# Designing a minibinder against a STAS/SEC14 domain

Our target is a bacterial STAS/SEC14 domain-containing protein.

Target sequence: MANRIFLNQDNIVEAVIEGEQTYMTFDNLTMDAQALLVQLQKEGKPRLGLIDITNQKNFTADTNRAAMQILESLNYDKVAIFGAKTLLTEVTKAIILAMGKTNNTKIFPDRDSAVAWLKSTE

Starting binder: SSEDERIRELRRRLKRAVRRTDESPEEILSIFFNVLFIVFFFFGDSTSERTRKVADVLAEVAEEAAR

Computed backbone of the complex, before any changes:
Amino acid sequence: MANRIFLNQDNIVEAVIEGEQTYMTFDNLTMDAQALLVQLQKEGKPRLGLIDITNQKNFTADTNRAAMQILESLNYDKVAIFGAKTLLTEVTKAIILAMGKTNNTKIFPDRDSAVAWLKSTE
Amino acid sequence: SSEDERIRELRRRLKRAVRRTDESPEEILSIFFNVLFIVFFFFGDSTSERTRKVADVLAEVAEEAAR
């Protein structure tokens, strides 16, 4: 299975993360996301991200560390995440809080609630 | 400092989550490593002290859960 990233009908950068991730998949995802965010910025539109991790396969710390050396910060205005099971949800919430990103990054139980929040002005 | 309190609160929340779960040690490790992806890919300033401290606490709690 392969990742998919696209600008959906609501002008949200939607990323579907599927299967095992490698340096190459992270690099490709980052490049594609950055191109879409630049497009939104040029059009004067908010840079909204919707991240579906329902089918994300677990991967090792070594893969994560190596990927971080390649990846650069993506410039989202708001990011919503959904599809995580209970433990991953709690861990992700704790990380968002620790990073000081609670105002512009949130995790949701389903896609519809994530999209509603992304479209809100809060 | 407020940074140290933020990291202490993170550690507390992670340990609570691990104690409440019925997932196997292998699944707990896998989940914590998936979160490193989220932290660095979507928030990523891999050079920031906060990012490094968060990653260190994740590794600490995951390693303890695997013992």
């Amino acid at each position: 299975m392969a990742n998919r990233i696209f600008l959906n009908q609501d002008n949200i950068v939607e990323a579907v993360i599927e299967g095992e991730q490698t340096y190459m998949t992270f690099d490709n995802l980052t490049m594609d996301a950055q191109a879409l965010l630049v497009q939104l910025q040029k059009e004067g539109k908010p840079r909204l991200g919707l991240i579906d991790i329902t089918n994300q396969k677990n991967f090792t710390a070594d893969t994560n560390r190596a990927a971080m050396q390649i990846l650069e910060s993506l410039n989202y205005d708001k990011v919503a995440i959904f599809g995580a099971k209970t433990l991953l949800t709690e861990v992700t919430k704790a990380i968002i809080l620790a990073m000081g990103k609670t105002n512009n990054t949130k995790i949701f139980p389903d896609r519809d609630s994530a999209v509603a929040w992304l479209k809100s002005t809060e | 400092s407020s940074e140290d309190e933020r990291i202490r609160e993170l550690r507390r929340r992670l340990k609570r989550a691990v104690r409440r779960t019925d997932e196997s040690p292998e699944e707990i490790l896998s989940i914590f490593f998936n979160v490193l992806f989220i932290v660095f890919f979507f928030f990523g300033d891999s050079t920031s002290e906060r990012t490094r401290k968060v990653a260190d606490v994740l590794a600490e709690v995951a390693e303890e859960a695997a013992r």

Every structure here is predicted, and every binding outcome is calculated from those structures rather than measured.

## The central helix and its neighbors

We begin with F37P, which is predicted to improve binding and becomes the template. In the binder's second helix, proline touches target Phe26 and Phe59, just as phenylalanine did. Proline usually strains a helix, and these contacts don't explain the gain.

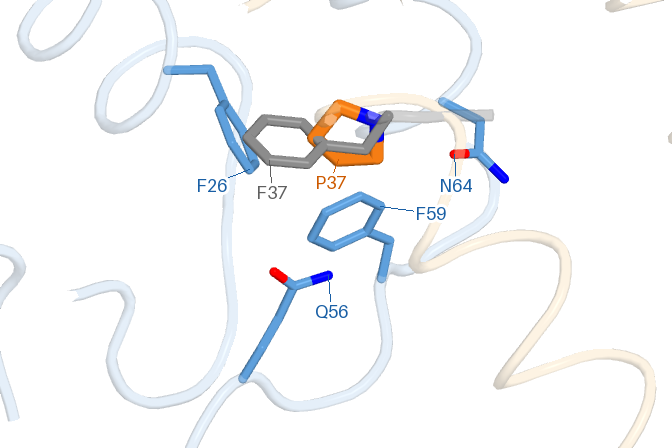
F37P near target Phe26 and Phe59, with the old side chain gray, the new one orange and target residues blue. Throughout, dashed lines are the polar contacts of just the one model drawn; the description keeps to bonds found in a majority of the models.

Next, A17P+P37N+G44A is disfavored by the calculation. Binder Pro17 meets target Glu90, but Asn37 loses target Phe59, and Ala44 lacks glycine's backbone hydrogen bond to target Ser73. Any of these mutations could be responsible, and we keep the template.

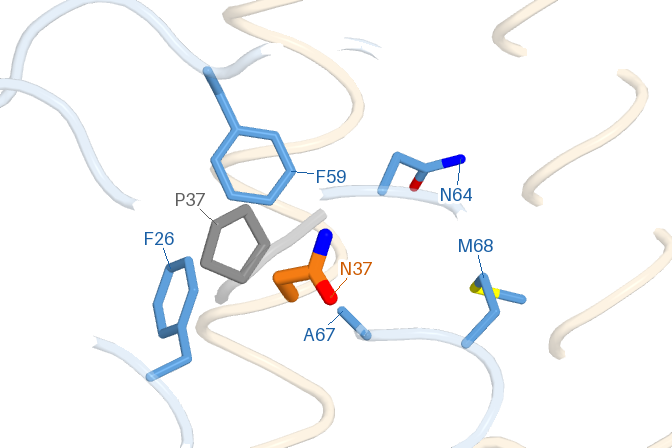
P37N beside target Phe26, Phe59 and Asn64.

R6E, in the first helix, is predicted to impair binding. Arginine lies against target Ala98, which glutamate only grazes. Shorter reach or reversed charge may be the reason.

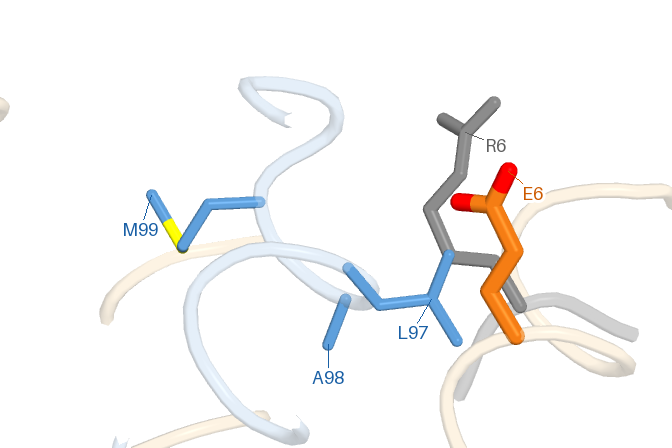
R6E with target Leu97, Ala98 and Met99.

The candidate R13M+E27Q+F33P+F42Y is computed to be unfavorable. Binder Met13 keeps target Ala94 but loses Leu97, Pro33 almost lets go of target Asn64, and position 27 still has no lasting partner. Tyr42 adds target Val79 to Ile51 and Tyr76, yet a second proline in this helix may be costly.

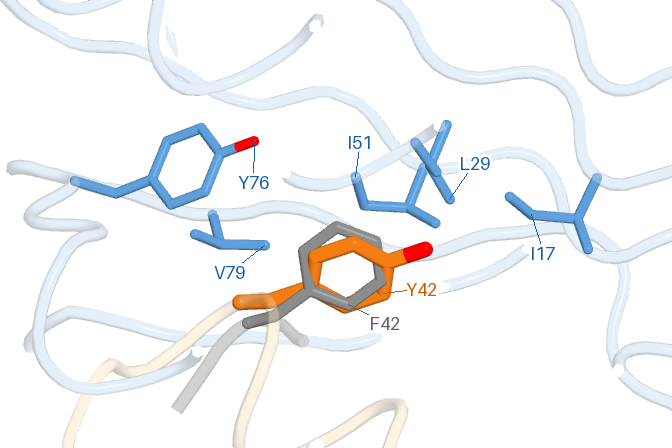
F42Y among target Ile51, Tyr76 and Val79.

What about P37N alone? It is predicted to be deleterious. Asparagine holds target Phe59 but loses Phe26, and binder Asn34 gives up its backbone hydrogen bond to target Gln56. A small amide plausibly suits these aromatic rings poorly.

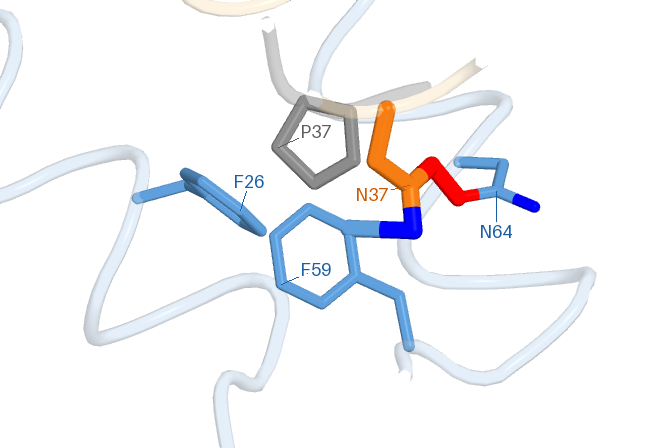
P37N with target Phe26, Phe59 and Asn64.

The calculation disfavors F32L+F43V+V54A. Binder Leu32 preserves the contact with target Val91. Val43, however, trades target Ile95 and Ile96 for Lys101, and Ala54 falls away from target Ile95 and Met99. Lost hydrophobic coverage is a likely cause, though we cannot single out a mutation.

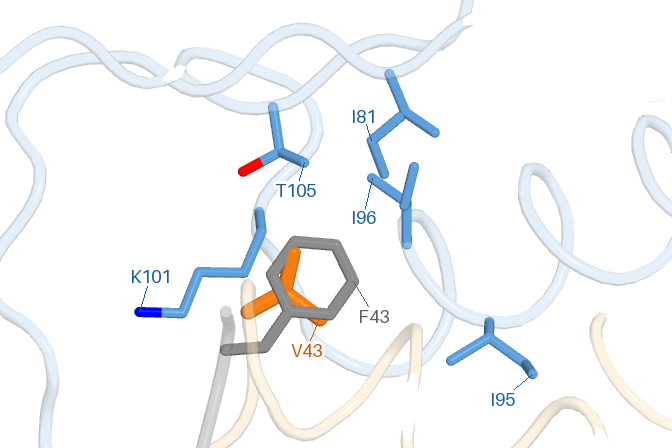
F43V near target Ile95, Ile96, Lys101 and Thr105.

P37L is predicted to destabilize the complex. Leucine retains target Phe26 and Phe59 and adds Ala67, so nonpolar contact here is apparently not enough. The cost may lie elsewhere: binder Asn34 again loses its backbone bond to target Gln56, and binder Phe43 leaves target Ile96.

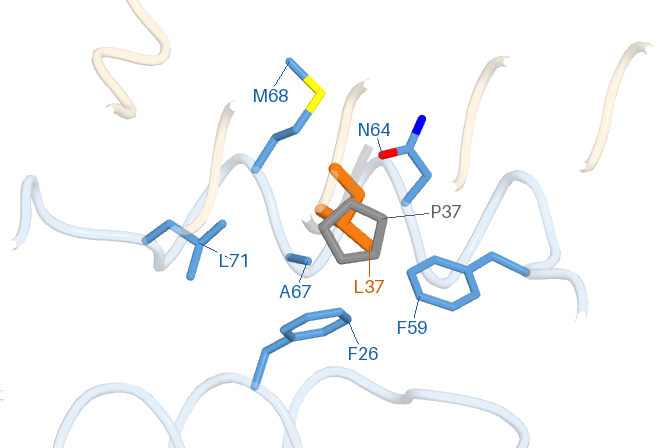
P37L with target Phe26, Phe59 and Ala67.

## The hydrophobic faces of the target's helices

L10Q+F41Y+L58I is computed to be unfavorable. Binder Tyr41 exchanges target Ala33 for Phe26 and hydrogen bonds to the backbone of target Leu29. Ile58 keeps target Ile95, but Gln10 loses it. Putting a polar group on this greasy patch could account for the setback.

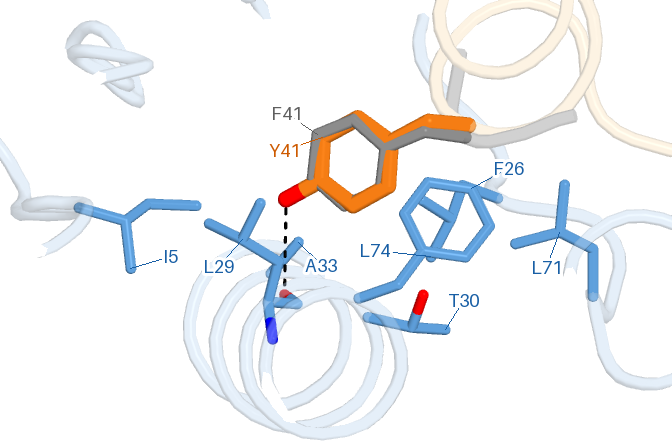
F41Y among target Phe26, Leu29, Thr30, Ala33 and Leu74.

R13M+I38L+V39I+F41L is predicted to be neutral, so the template stays. The first three replacements keep their target partners: Ala94 and Leu97, Ile53, and Ile95, respectively. Binder Leu41 holds only target Leu74, losing Leu29, Thr30 and Ala33. Either those contacts matter little or another mutation compensates.

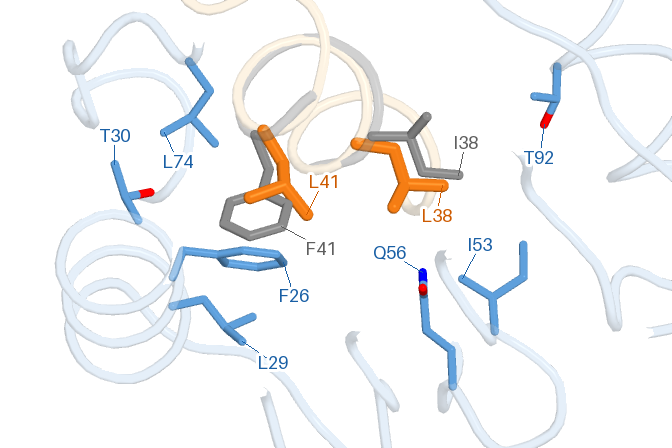
F41L and I38L near target Leu29, Thr30, Ile53 and Leu74.

In the third helix, L58F is predicted to impair binding. The ring adds target Val91 to leucine's contact with Ile95, while binder Val54 loses Ile95. The extra bulk may be displacing its neighbors.

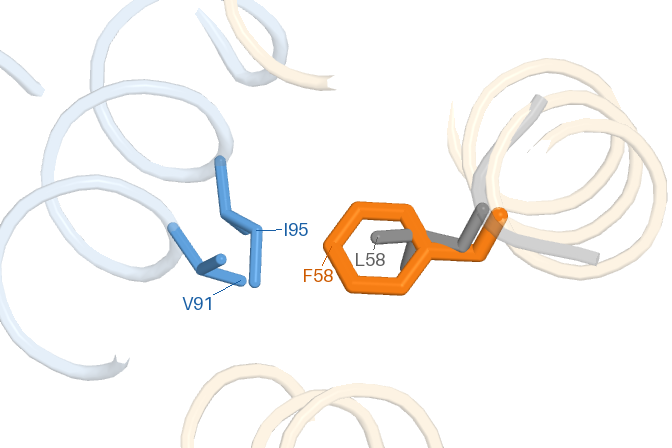
L58F against target Val91 and Ile95.

## The target's loop and the adjoining pockets

F33Y+N34T+F42A is favored by the calculation, and all three mutations enter the template. Binder Tyr33, where phenylalanine simply touched target Asn64, makes a backbone hydrogen bond to it and reaches Thr60 and Ala61. Thr34 shifts from target Gln56 and Lys57 to Asn58 and Phe59, bonding to the latter's backbone. The earlier Gln56 bond thus seems replaceable. Ala42 leaves target Ile51 and Tyr76 for Val79. A better fit along the loop is plausible, but the credit belongs to the set.

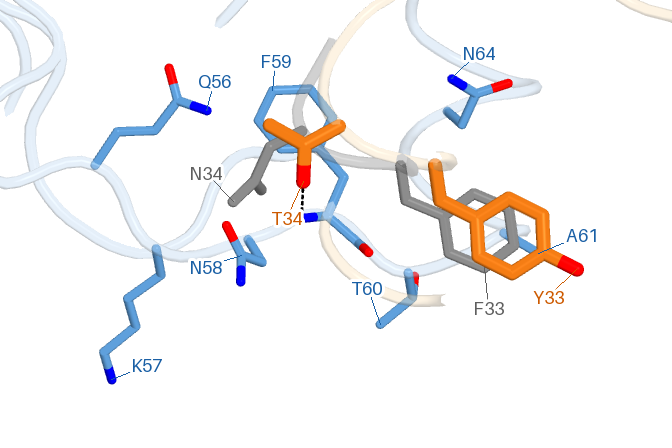
N34T and F33Y along target Gln56 to Ala61 and Asn64.

F41W leaves predicted binding about the same, and we do not keep it. Tryptophan retains most of phenylalanine's partners, adds target Ala15 and Phe26, and hydrogen bonds to target Thr30, while losing Leu71. The pocket appears to accept a larger ring without rewarding it.

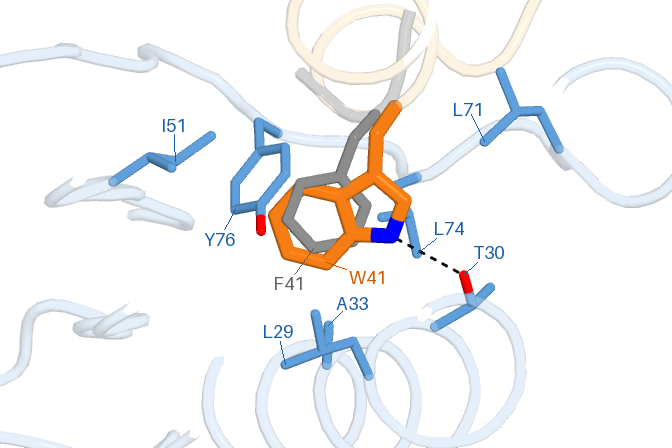
F41W among target Leu29, Thr30, Ala33, Ile51 and Leu74.

V35S+T51G+L58I is predicted to be beneficial, giving us a new template. Binder Ser35 keeps only target Val91, giving up Leu88, Thr92 and Ile95. Position 51 is marginal to the interface before and after, and Ile58 stays on target Ile95. These contacts offer no clear explanation, although smaller residues might let the helices settle differently: binder Phe32 now reaches target Leu87, and binder Phe40 reaches target Leu71.

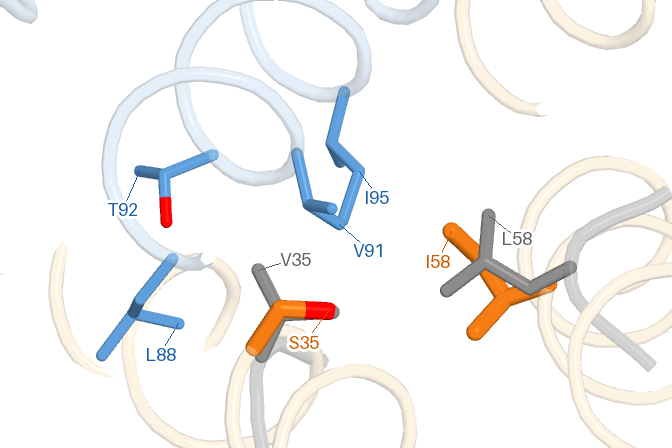
V35S and L58I beside target Leu88, Val91, Thr92 and Ile95.

E27D+I31T+P37Y+F41L is predicted to stabilize the complex, and this candidate becomes the template. Like proline, binder Tyr37 touches target Phe26 and Phe59, but it also hydrogen bonds to target Gln21, Thr25 and the Phe26 backbone. A ring with a polar tip could suit this mixed pocket, although the mutation is never tested alone.

Meanwhile, binder Leu41 keeps target Phe26, Leu29 and Ile51 from phenylalanine's wider set. Thr31 preserves isoleucine's contacts with target Leu87 and Leu88, and Asp27 just brushes target Asn58. Binder Ser35 also gains a hydrogen bond to target Thr92.

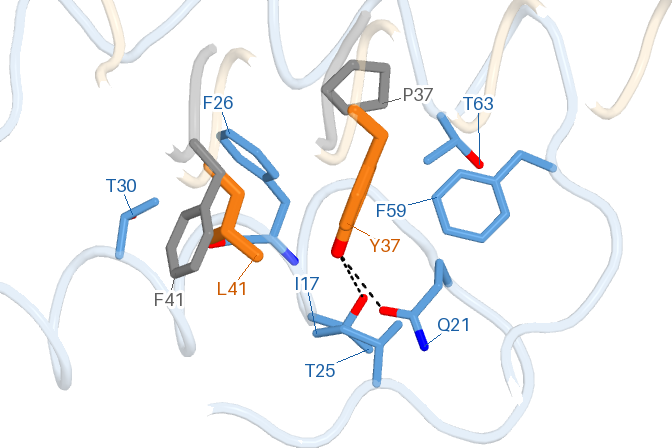
F41L and P37Y with target Gln21, Thr25, Phe26, Phe59 and Thr63.

The calculation is roughly indifferent to Y33D+T34Y+F40R, so the template stands. Binder Asp33 swaps target Ala61 for Phe59 and makes a backbone hydrogen bond to target Asn64. Tyr34 adds target Ile17, and Arg40 moves from target Met68 to Phe26 and Ile70. Binder Asp45 loses its salt bridge with target Lys101, so gains and losses may cancel.

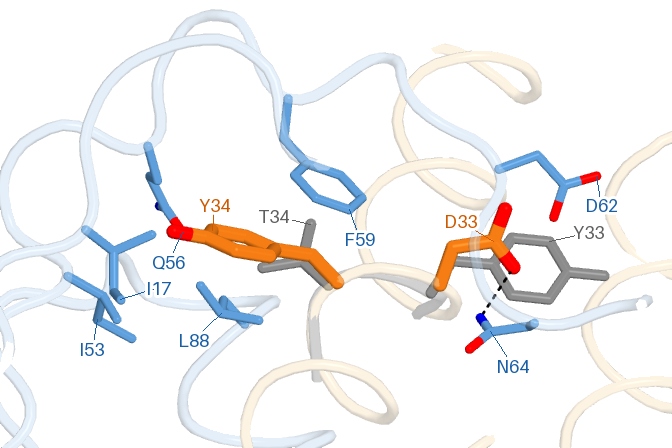
T34Y and Y33D near target Ile17, Gln56, Phe59, Asn64 and Leu88.

I38L, on its own, is predicted to impair binding severely. Isoleucine nestles against target Ile51, Ile53 and Ile81, whereas leucine keeps only Ile53. Binder Tyr37 also loses its hydrogen bond to target Gln21. The same swap appeared in an earlier, neutral candidate, but that template's Ile38 engaged only Ile53. Once the residue sits deeper, the position of its branch seems to matter greatly.

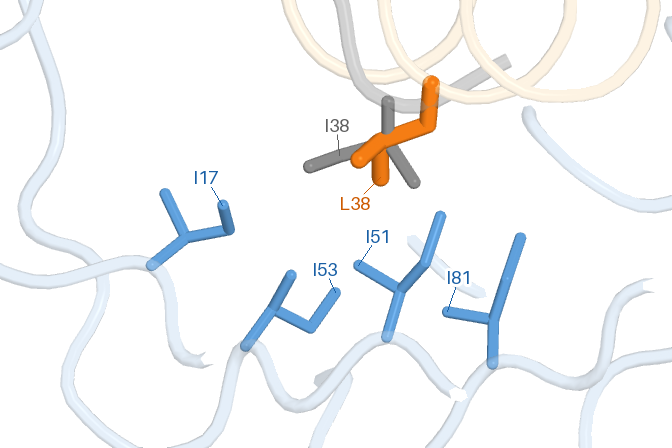
I38L against target Ile17, Ile51, Ile53 and Ile81.

## What this target wants

The best design is the template produced by E27D+I31T+P37Y+F41L. It is predicted to bind far better than the starting design, with a confidently modelled interface.

Final binder: SSEDERIRELRRRLKRAVRRTDESPEDILSTFYTSLYIVFLAFGDSTSERGRKVADVIAEVAEEAAR

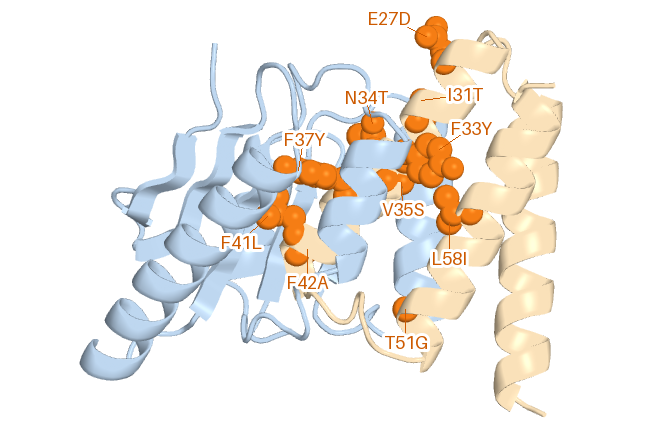
The final complex, with the target pale blue, the binder pale orange and side chains that differ from the start as orange spheres.

The binder's second helix carries most of the interface. The predictions favor isoleucine at 38, against the target's strand isoleucines, and a combination that places tyrosine at 37, where it offers both a ring and hydrogen bonds. Hydrophobic residues of different sizes are tolerated at 41. Small residues at 34, 35 and 42, with tyrosine at 33, belong to favored sets, though their separate contributions remain unknown.

Around that core, the predictions favor keeping binder Arg6 against target Ala98 and, less certainly, Leu10, Phe43 and Val54 along the target helix spanning Ala94 to Met99. Position 58 appears to suit an aliphatic side chain facing target Ile95. In the templates tested, the calculation argues against glutamate at 6, asparagine or leucine at 37, phenylalanine at 58 and, most strongly, leucine at 38 once that pocket is filled.